Biochemist: A tryptophan stands out on a strand of this site, in a ubiquitin-like protease family domain protein from Triticum.

The target is: MESHAHRASPDELYRLLLEPDFACHAIAGENTTRIMSIQRQFIGNEVKCNIANCRMVTIPAVMQHGWCCFNWDMMAHVITIMDPMAYQTEDTTRKTCLMYEADKIHDALFDCIEEFFTEWHCSRHSWTKKTPLLSTTTFTRYAC

The starting minibinder is: MSRREQLLFFLRQLLKFLKKQDGLDDDDDDFTDDDLEDIFDDYDDDDDLDDDELAEAFVRGVYSILRRYDGGAGDRYYDHYDRRYGRR

Predicted starting complex, target first:
Amino acid sequence: MESHAHRASPDELYRLLLEPDFACHAIAGENTTRIMSIQRQFIGNEVKCNIANCRMVTIPAVMQHGWCCFNWDMMAHVITIMDPMAYQTEDTTRKTCLMYEADKIHDALFDCIEEFFTEWHCSRHSWTKKTPLLSTTTFTRYAC
Amino acid sequence: MSRREQLLFFLRQLLKFLKKQDGLDDDDDDFTDDDLEDIFDDYDDDDDLDDDELAEAFVRGVYSILRRYDGGAGDRYYDHYDRRYGRR
């Protein structure tokens, strides 16, 4: 068994989009690996995910107090928190809440990876979180 | 700024992010702001998005962008999104 992430050739990599219910269950602290609608996003008949070929996982979150998009760059080990309310002004309270929720989503994501892809080892440790301001120039800089 | 405007702004930023990941120049792409605005064709212009409409538009918009920049590698893995969120 290989102990480090293996990647297919760059031409075979793809990006995985999860449904909004993933983040909802993760933030609620539920065991996402046991939820059928979550399982279907990784190993269902319609989605044949191979995490080794996944260059990015995009996790939308639509919450009562707002919405956000979280992006896991599986190659760089960077979580990008793309907050639509981070336009031109910084709200440190909202930023702190989103970083905390990103940690909960992160743990749920890796719980699923470890459960559904037992032959694949990708460390959940040493990930960096980034919270770019969404301006034309600022976002492009942080996202690259 | 309305939820619709915030979503369009966010989708533009995601598009730029993915172009940069793939080494594309902002000027070399035929996927435009007009293409992004098409996600709102099914929603009333006079009202802002409610929570259900936002969730649908959000996923539809992100999927449209991801679908265009996977170079075909994701076709096998996105079948249910094509059926649910593909162009009508």

How do they meet?

Structural biologist: Every structure and outcome here is a computed estimate, with nothing measured. Binder helices 1 and 3 cover that tryptophan, target Trp67, and a hydrophobic surface that includes Met56, Cys69 and Met82. Binder Asp22 and Asp70 form salt bridges with target Arg15, while helix 4 hydrogen-bonds to the backbone there.

Biochemist: Should I expect the binder substitution arginine 84 to tyrosine to leave binding intact, or change it?

Structural biologist: Change it for the worse, by prediction. In helix 4, Arg84 grazes target Glu19, whereas tyrosine rests against target Pro20. The binder shifts, and its Asp70 loses contact with target Tyr14 and the Arg15 backbone, which may outweigh the new packing.

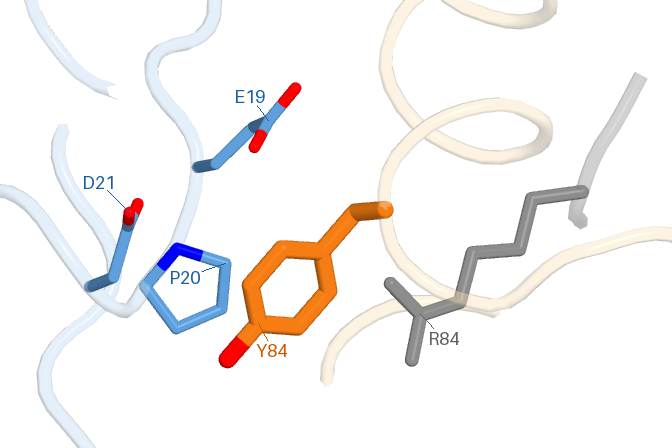
Arginine 84 to tyrosine near target Glu19 and Pro20, with the old binder laid onto the new pose, the old side chain gray, the new orange and target residues blue. Throughout, dashed lines are the polar contacts of just the one model drawn; only those that persist from model to model count as bonds in the text.

Biochemist: What is expected from glutamine 6 to arginine, alanine 55 to glycine and arginine 84 to tyrosine together?

Structural biologist: Binding is likely impaired, with no reliable placement of the binder. Gln6 in helix 1 skims target Trp67, and Ala55 in helix 3 skims target Val62. Glycine may loosen its helix, but the tyrosine is already unfavorable alone.

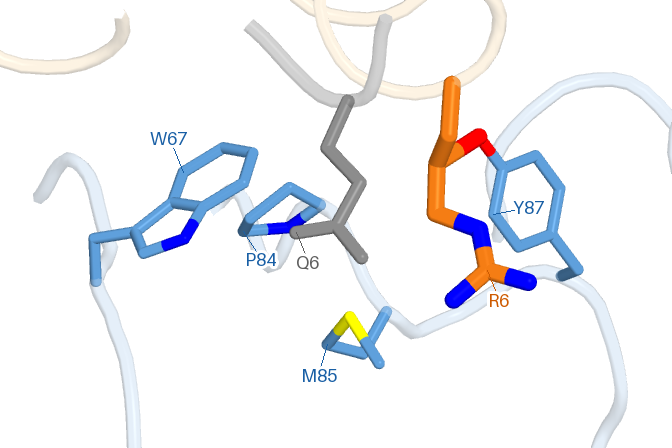
Glutamine 6 to arginine, with target Trp67, Pro84 and Met85.

Biochemist: How do leucine 54 to alanine, alanine 73 to glycine and arginine 84 to leucine affect affinity?

Structural biologist: Predicted affinity decreases, and the pose is uncertain. Binder Leu54 lies against target Trp67, while Ala73 in helix 4 brushes the target around Glu12. Uncovering the tryptophan is a plausible cost, though the substitutions cannot be separated.

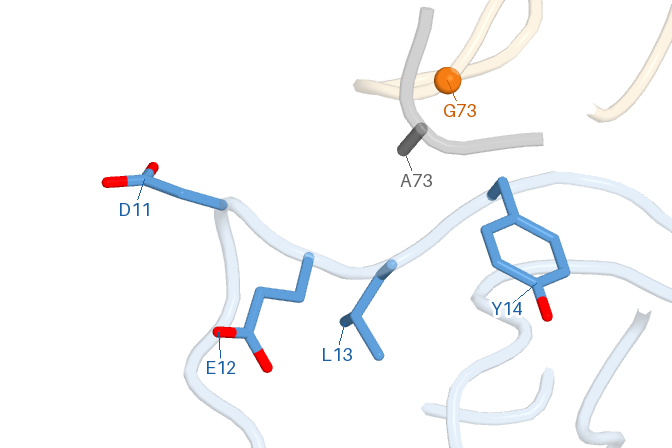
Alanine 73 to glycine, with target Asp11 through Tyr14.

Biochemist: Does tyrosine 85 to glutamate leave binding intact?

Structural biologist: It is predicted to weaken it. Binder Tyr85 sits lightly against target Glu19, so glutamate could bring like charges together. Without a dependable pose, that remains an inference.

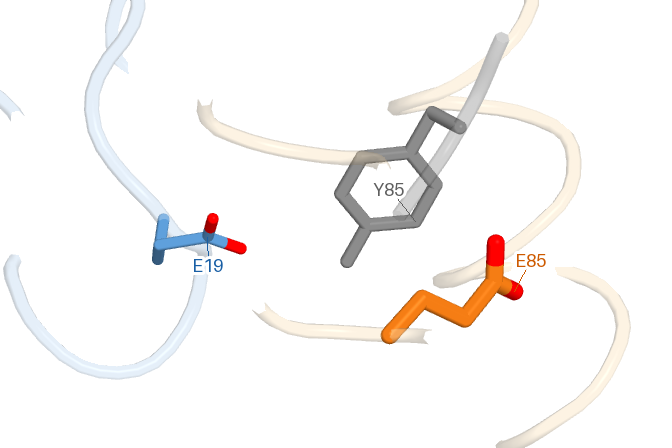
Tyrosine 85 to glutamate beside target Glu19, with the variant laid onto the earlier pose.

Biochemist: What is the outlook for arginine 67 to alanine?

Structural biologist: Likely impaired binding, with no settled pose. Binder Arg67 has no stable target contact, so the contacts don't explain this loss.

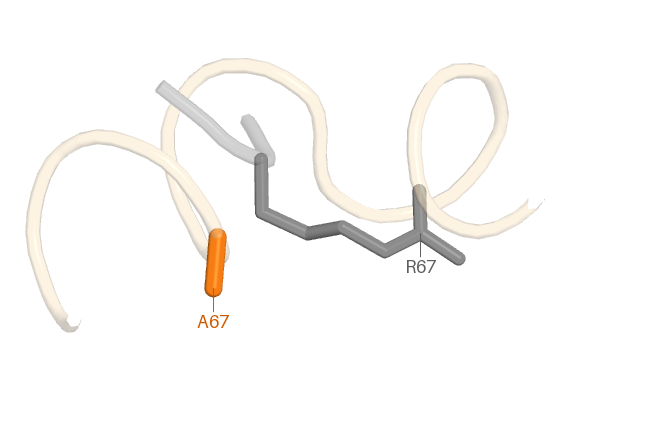
Arginine 67 to alanine, with no target residue close enough to draw.

Biochemist: Evaluate glutamine 13 to methionine.

Structural biologist: No discernible effect on predicted affinity. This helix 1 position trades target Leu134 for Phe139, apparently an even exchange of hydrophobic neighbors.

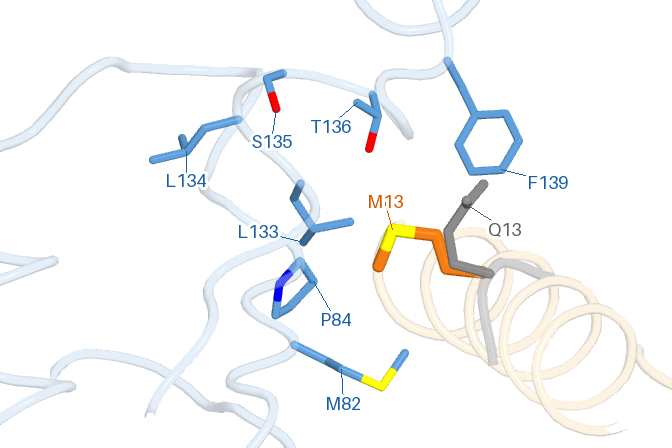
Glutamine 13 to methionine, with target Leu134 and Phe139.

Biochemist: Would glutamine 13 to phenylalanine change binding?

Structural biologist: Expect it to stay intact. The ring reaches target Met82, Pro132, Leu134 and Thr137, but binder Phe58 and Asp70 lose packing against target Cys68 and Tyr14, respectively. Gains and losses may cancel.

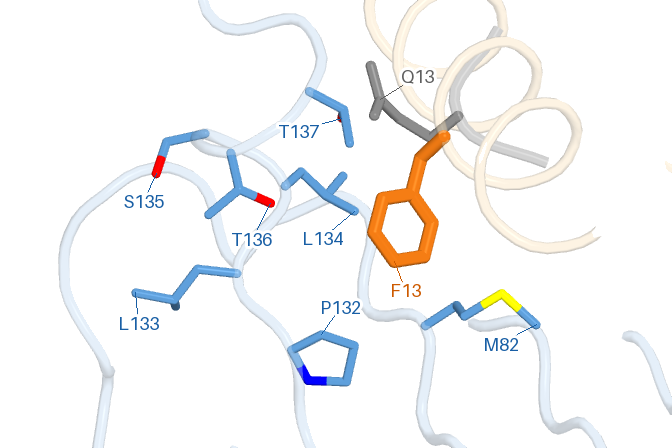
Glutamine 13 to phenylalanine, with target Met82, Pro132, Leu134 and Thr137.

Biochemist: How does phenylalanine 9 to alanine compare with the running best?

Structural biologist: Binding is likely comparable. Binder position 9 gives up target Leu134, and binder Tyr63 slips off target Leu17, suggesting neither contact is essential.

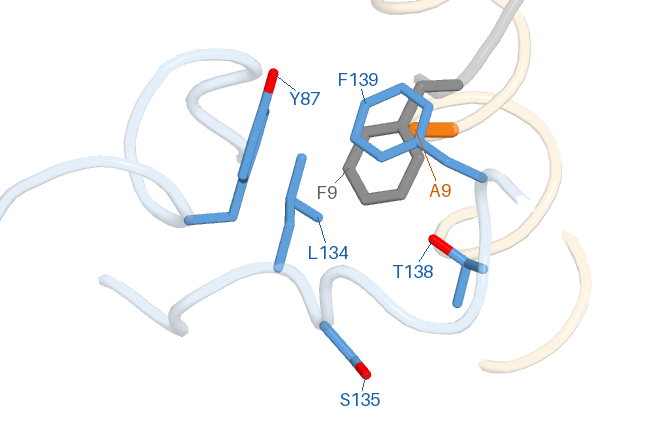
Phenylalanine 9 to alanine, with target Tyr87 and Leu134.

Biochemist: What happens to affinity with phenylalanine 10 to isoleucine, leucine 14 to arginine and aspartate 22 to glutamine?

Structural biologist: Computed affinity falls sharply, and no credible pose emerges. Binder Phe10 and Leu14 both cover target Met82, where arginine could bury a charge. Glutamine also removes the charge that pairs with target Arg15 and Arg55. Any of these could contribute, and the starting design remains the running best.

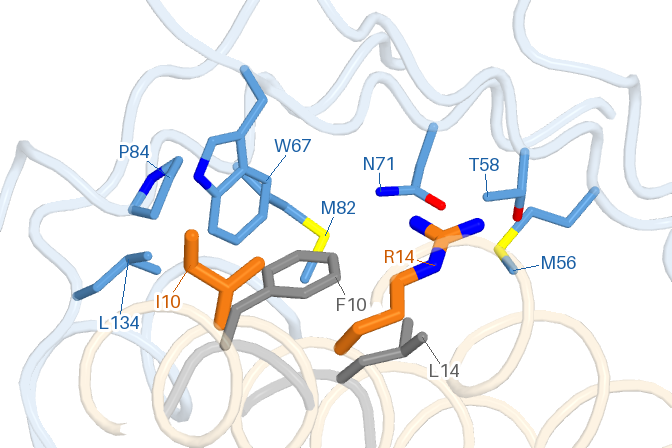
Phenylalanine 10 to isoleucine and leucine 14 to arginine, laid onto the earlier pose, with target Met56, Trp67 and Met82.

Biochemist: Should I expect leucine 14 to phenylalanine, aspartate 70 to glutamate and arginine 76 to tyrosine to change binding?

Structural biologist: Yes, for the better in the prediction, and this candidate becomes the running best. Binder Phe14 keeps target Met82 and adds Thr58 and Cys69, plausibly filling more space over the strands. Binder Glu70 retains the salt bridge to target Arg15 but loses the backbone hydrogen bond. Binder Tyr76 leans on target Lys48, where arginine had no lasting contact. This candidate alone cannot apportion the credit.

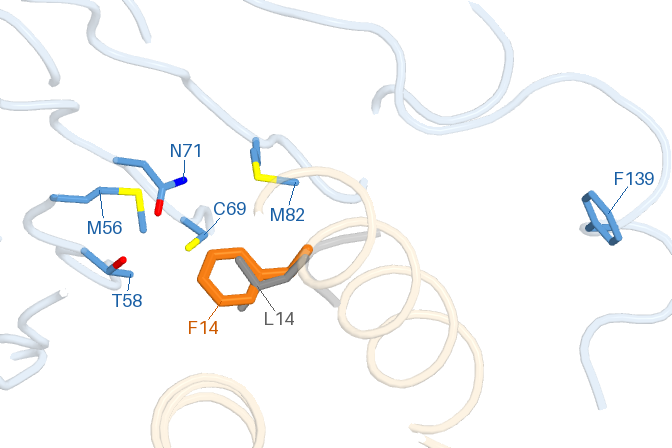
Leucine 14 to phenylalanine, with target Thr58, Cys69 and Met82.

Biochemist: Report the expected outcome of phenylalanine 14 to leucine.

Structural biologist: Binding is likely much impaired, with no trustworthy pose. This reversal isolates the ring: alongside binder Glu70 and Tyr76, it matters greatly, presumably because leucine cannot span target Thr58, Cys69 and Met82.

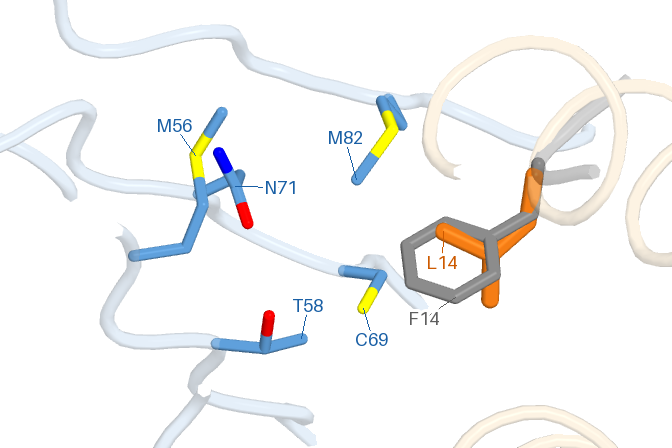
Phenylalanine 14 to leucine, with target Thr58, Cys69 and Met82.

Biochemist: What does tyrosine 63 to phenylalanine do to affinity?

Structural biologist: Nothing discernible is predicted. The helix 3 ring settles closer against target Leu17, while binder Arg83 loses its salt bridge to target Glu46. The hydroxyl seems dispensable.

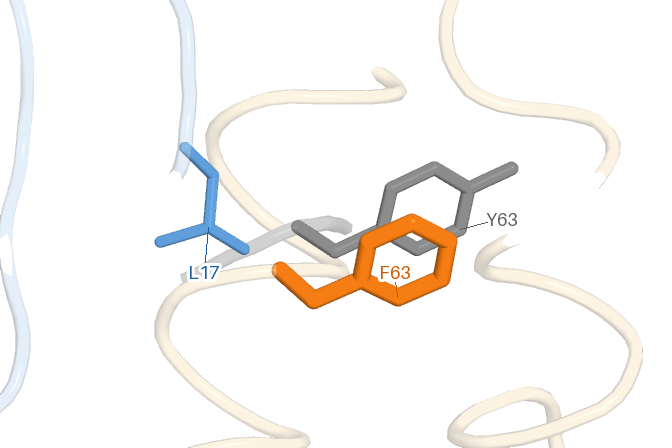
Tyrosine 63 to phenylalanine, with target Leu17.

Biochemist: Do glutamine 6 to phenylalanine, phenylalanine 9 to tyrosine and tyrosine 77 to leucine alter binding?

Structural biologist: They leave modelled binding intact. Both new rings meet target Phe139, and binder Tyr9 hydrogen-bonds to the target backbone at Leu134 and Thr136. Binder position 77 exchanges target Leu16 and Cys49 for Tyr14. These new partners bring no evident advantage.

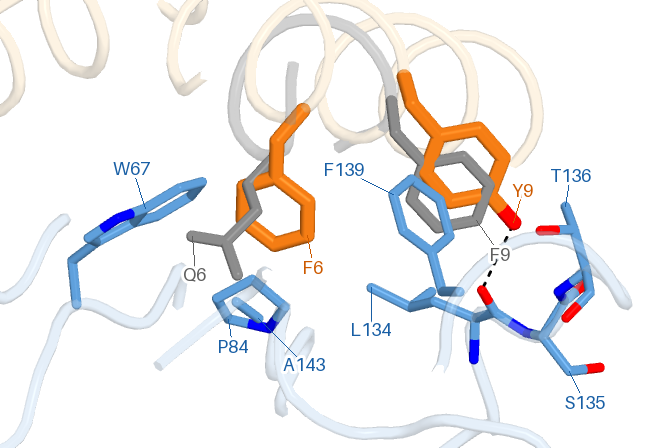
Phenylalanine 9 to tyrosine and glutamine 6 to phenylalanine, with target Leu134, Thr136 and Phe139.

Biochemist: How should phenylalanine 10 to valine, leucine 18 to tryptophan and aspartate 22 to glutamine fare?

Structural biologist: Likely far worse than the running best, with the pose unresolved. Valine may cover target Trp67 and Met82 poorly, tryptophan may crowd target Arg15 and Met56, and glutamine cannot keep the salt bridge to Arg15. Both candidates carrying Gln22 fare badly, but neither isolates it.

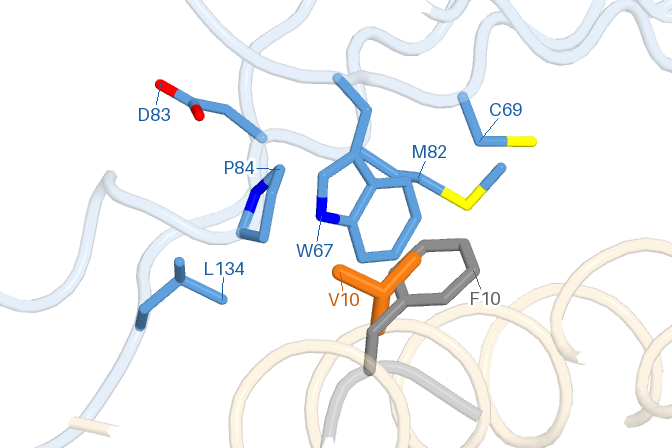
Phenylalanine 10 to valine, with target Trp67, Cys69 and Met82.

Biochemist: Evaluate arginine 84 to tyrosine on the present running best.

Structural biologist: Predicted affinity is about the same. A salt bridge to target Glu19 disappears, and tyrosine finds no regular partner. The same substitution hurts the starting design, where the pose shifts, so its cost seems to depend on the surrounding sequence.

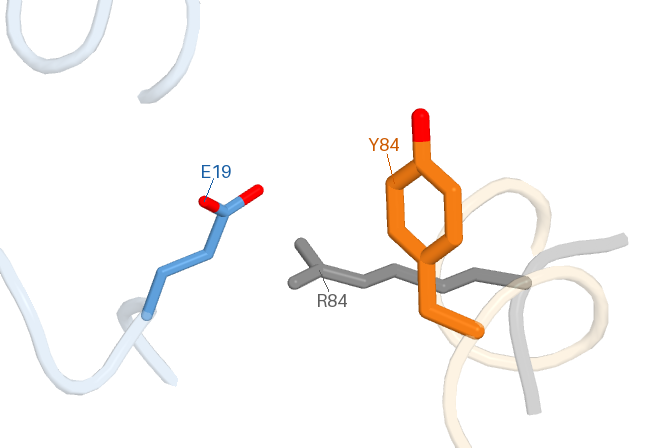
Arginine 84 to tyrosine, with target Glu19.

Biochemist: Would phenylalanine 9 to valine, phenylalanine 17 to leucine and valine 59 to serine preserve binding or change it?

Structural biologist: They are expected to preserve it. Binder Val9 still touches target Leu134, and binder Leu17 keeps target Asn71, Thr80 and Met82 but loses Met56. Binder Ser59 only grazes target Pro20. The pose shifts, taking binder Phe14 off target Cys69 and Met82 while binder Gln13 reaches that methionine, perhaps compensating.

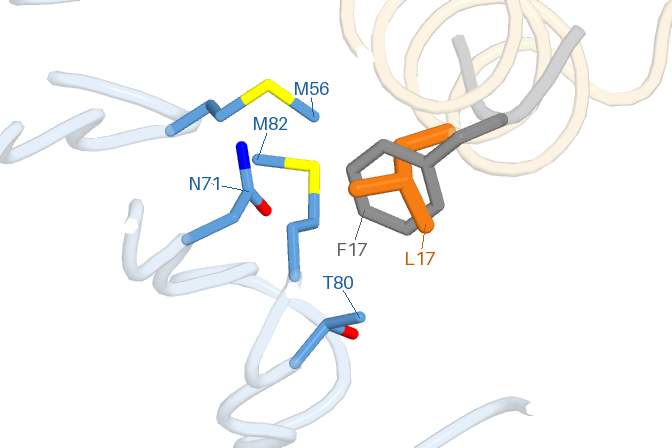
Phenylalanine 17 to leucine, with target Met56, Asn71, Thr80 and Met82.

Biochemist: Report the expected outcome of leucine 18 to valine.

Structural biologist: Binding is likely improved, making this the running best. In helix 1, leucine lies against target Arg15 and Met56, whereas valine merely brushes Arg15. Binder Glu70 gains packing against target Tyr14, but binder Gln21 loses target Arg55 and Asp73. A smaller side chain might ease crowding, though the contacts don't clearly explain the gain.

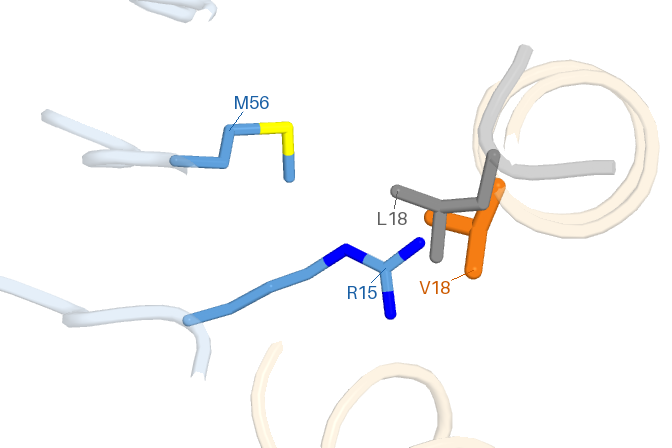
Leucine 18 to valine, with target Arg15 and Met56.

Biochemist: How does phenylalanine 10 to isoleucine affect affinity?

Structural biologist: Predicted affinity increases, and the substitution is kept. Isoleucine holds target Trp67 and Met82, trading Cys69 for Asp83 and Pro84. Binder Gln6 gains a hydrogen bond to target Trp67, and binder Phe14 exchanges target Cys69 for Met56 and Asn71. The branched side chain may seat helix 1 better. Its earlier poor showing may therefore reflect the accompanying substitutions or the different background.

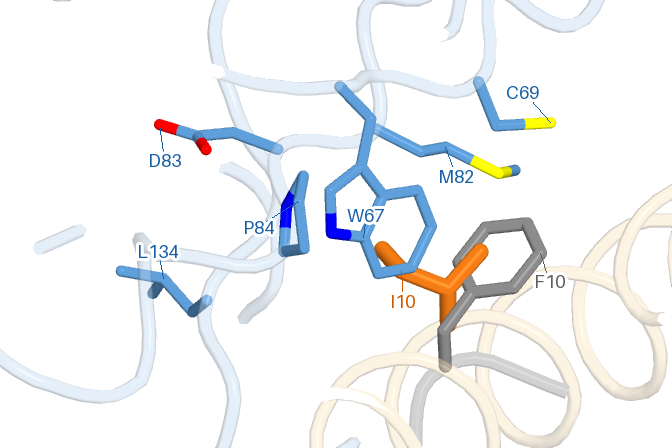
Phenylalanine 10 to isoleucine, with target Trp67, Met82, Asp83 and Pro84.

Biochemist: Which candidate is best overall?

Structural biologist: That one, predicted to bind far better than the start. It carries Ile10, Phe14, Val18, Glu70 and Tyr76.

Its sequence is: MSRREQLLFILRQFLKFVKKQDGLDDDDDDFTDDDLEDIFDDYDDDDDLDDDELAEAFVRGVYSILRRYEGGAGDYYYDHYDRRYGRR

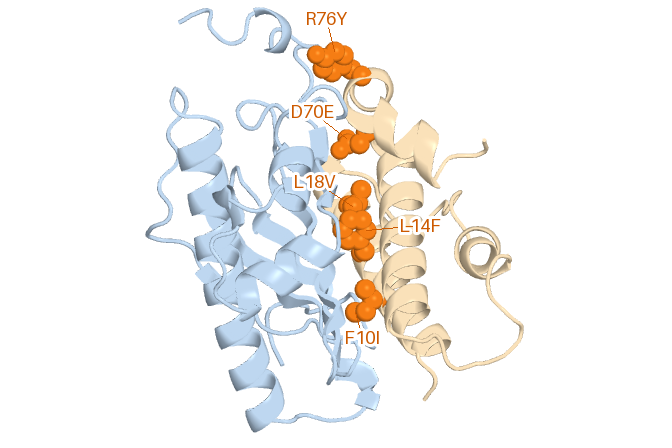
The final complex, with the target pale blue, the binder pale orange and side chains that differ from the start as orange spheres.

Biochemist: What does this target want from a binder?

Structural biologist: The predictions favor a fitted hydrophobic face over target Met56, Trp67 and Met82. On the binder, that means an aromatic ring at 14, the best-supported preference, with isoleucine at 10 and a compact valine nearby at 18. Binder Leu7, Phe17, Leu54 and Phe58 complete the face.

Beside it, the favored design places acidic side chains at 22 and 70 against target Arg15 and Arg55. Its helix 4 tyrosines supply packing and hydrogen bonds: 76 and 77 near target Lys48, 78 and 81 along the target backbone, and 85 at target Glu19. Most of these are not tested individually. Binder positions 9, 13 and 63 tolerate the alternatives tried, without predicted gain.

The predictions argue against glutamate at binder position 85 and alanine at 67, even though the latter has no steady target contact. More tentatively, because these come in combinations, they disfavor a charge at 14, a bulky ring at 18, losing the acid at 22, trimming Leu54 and putting glycine into the helices.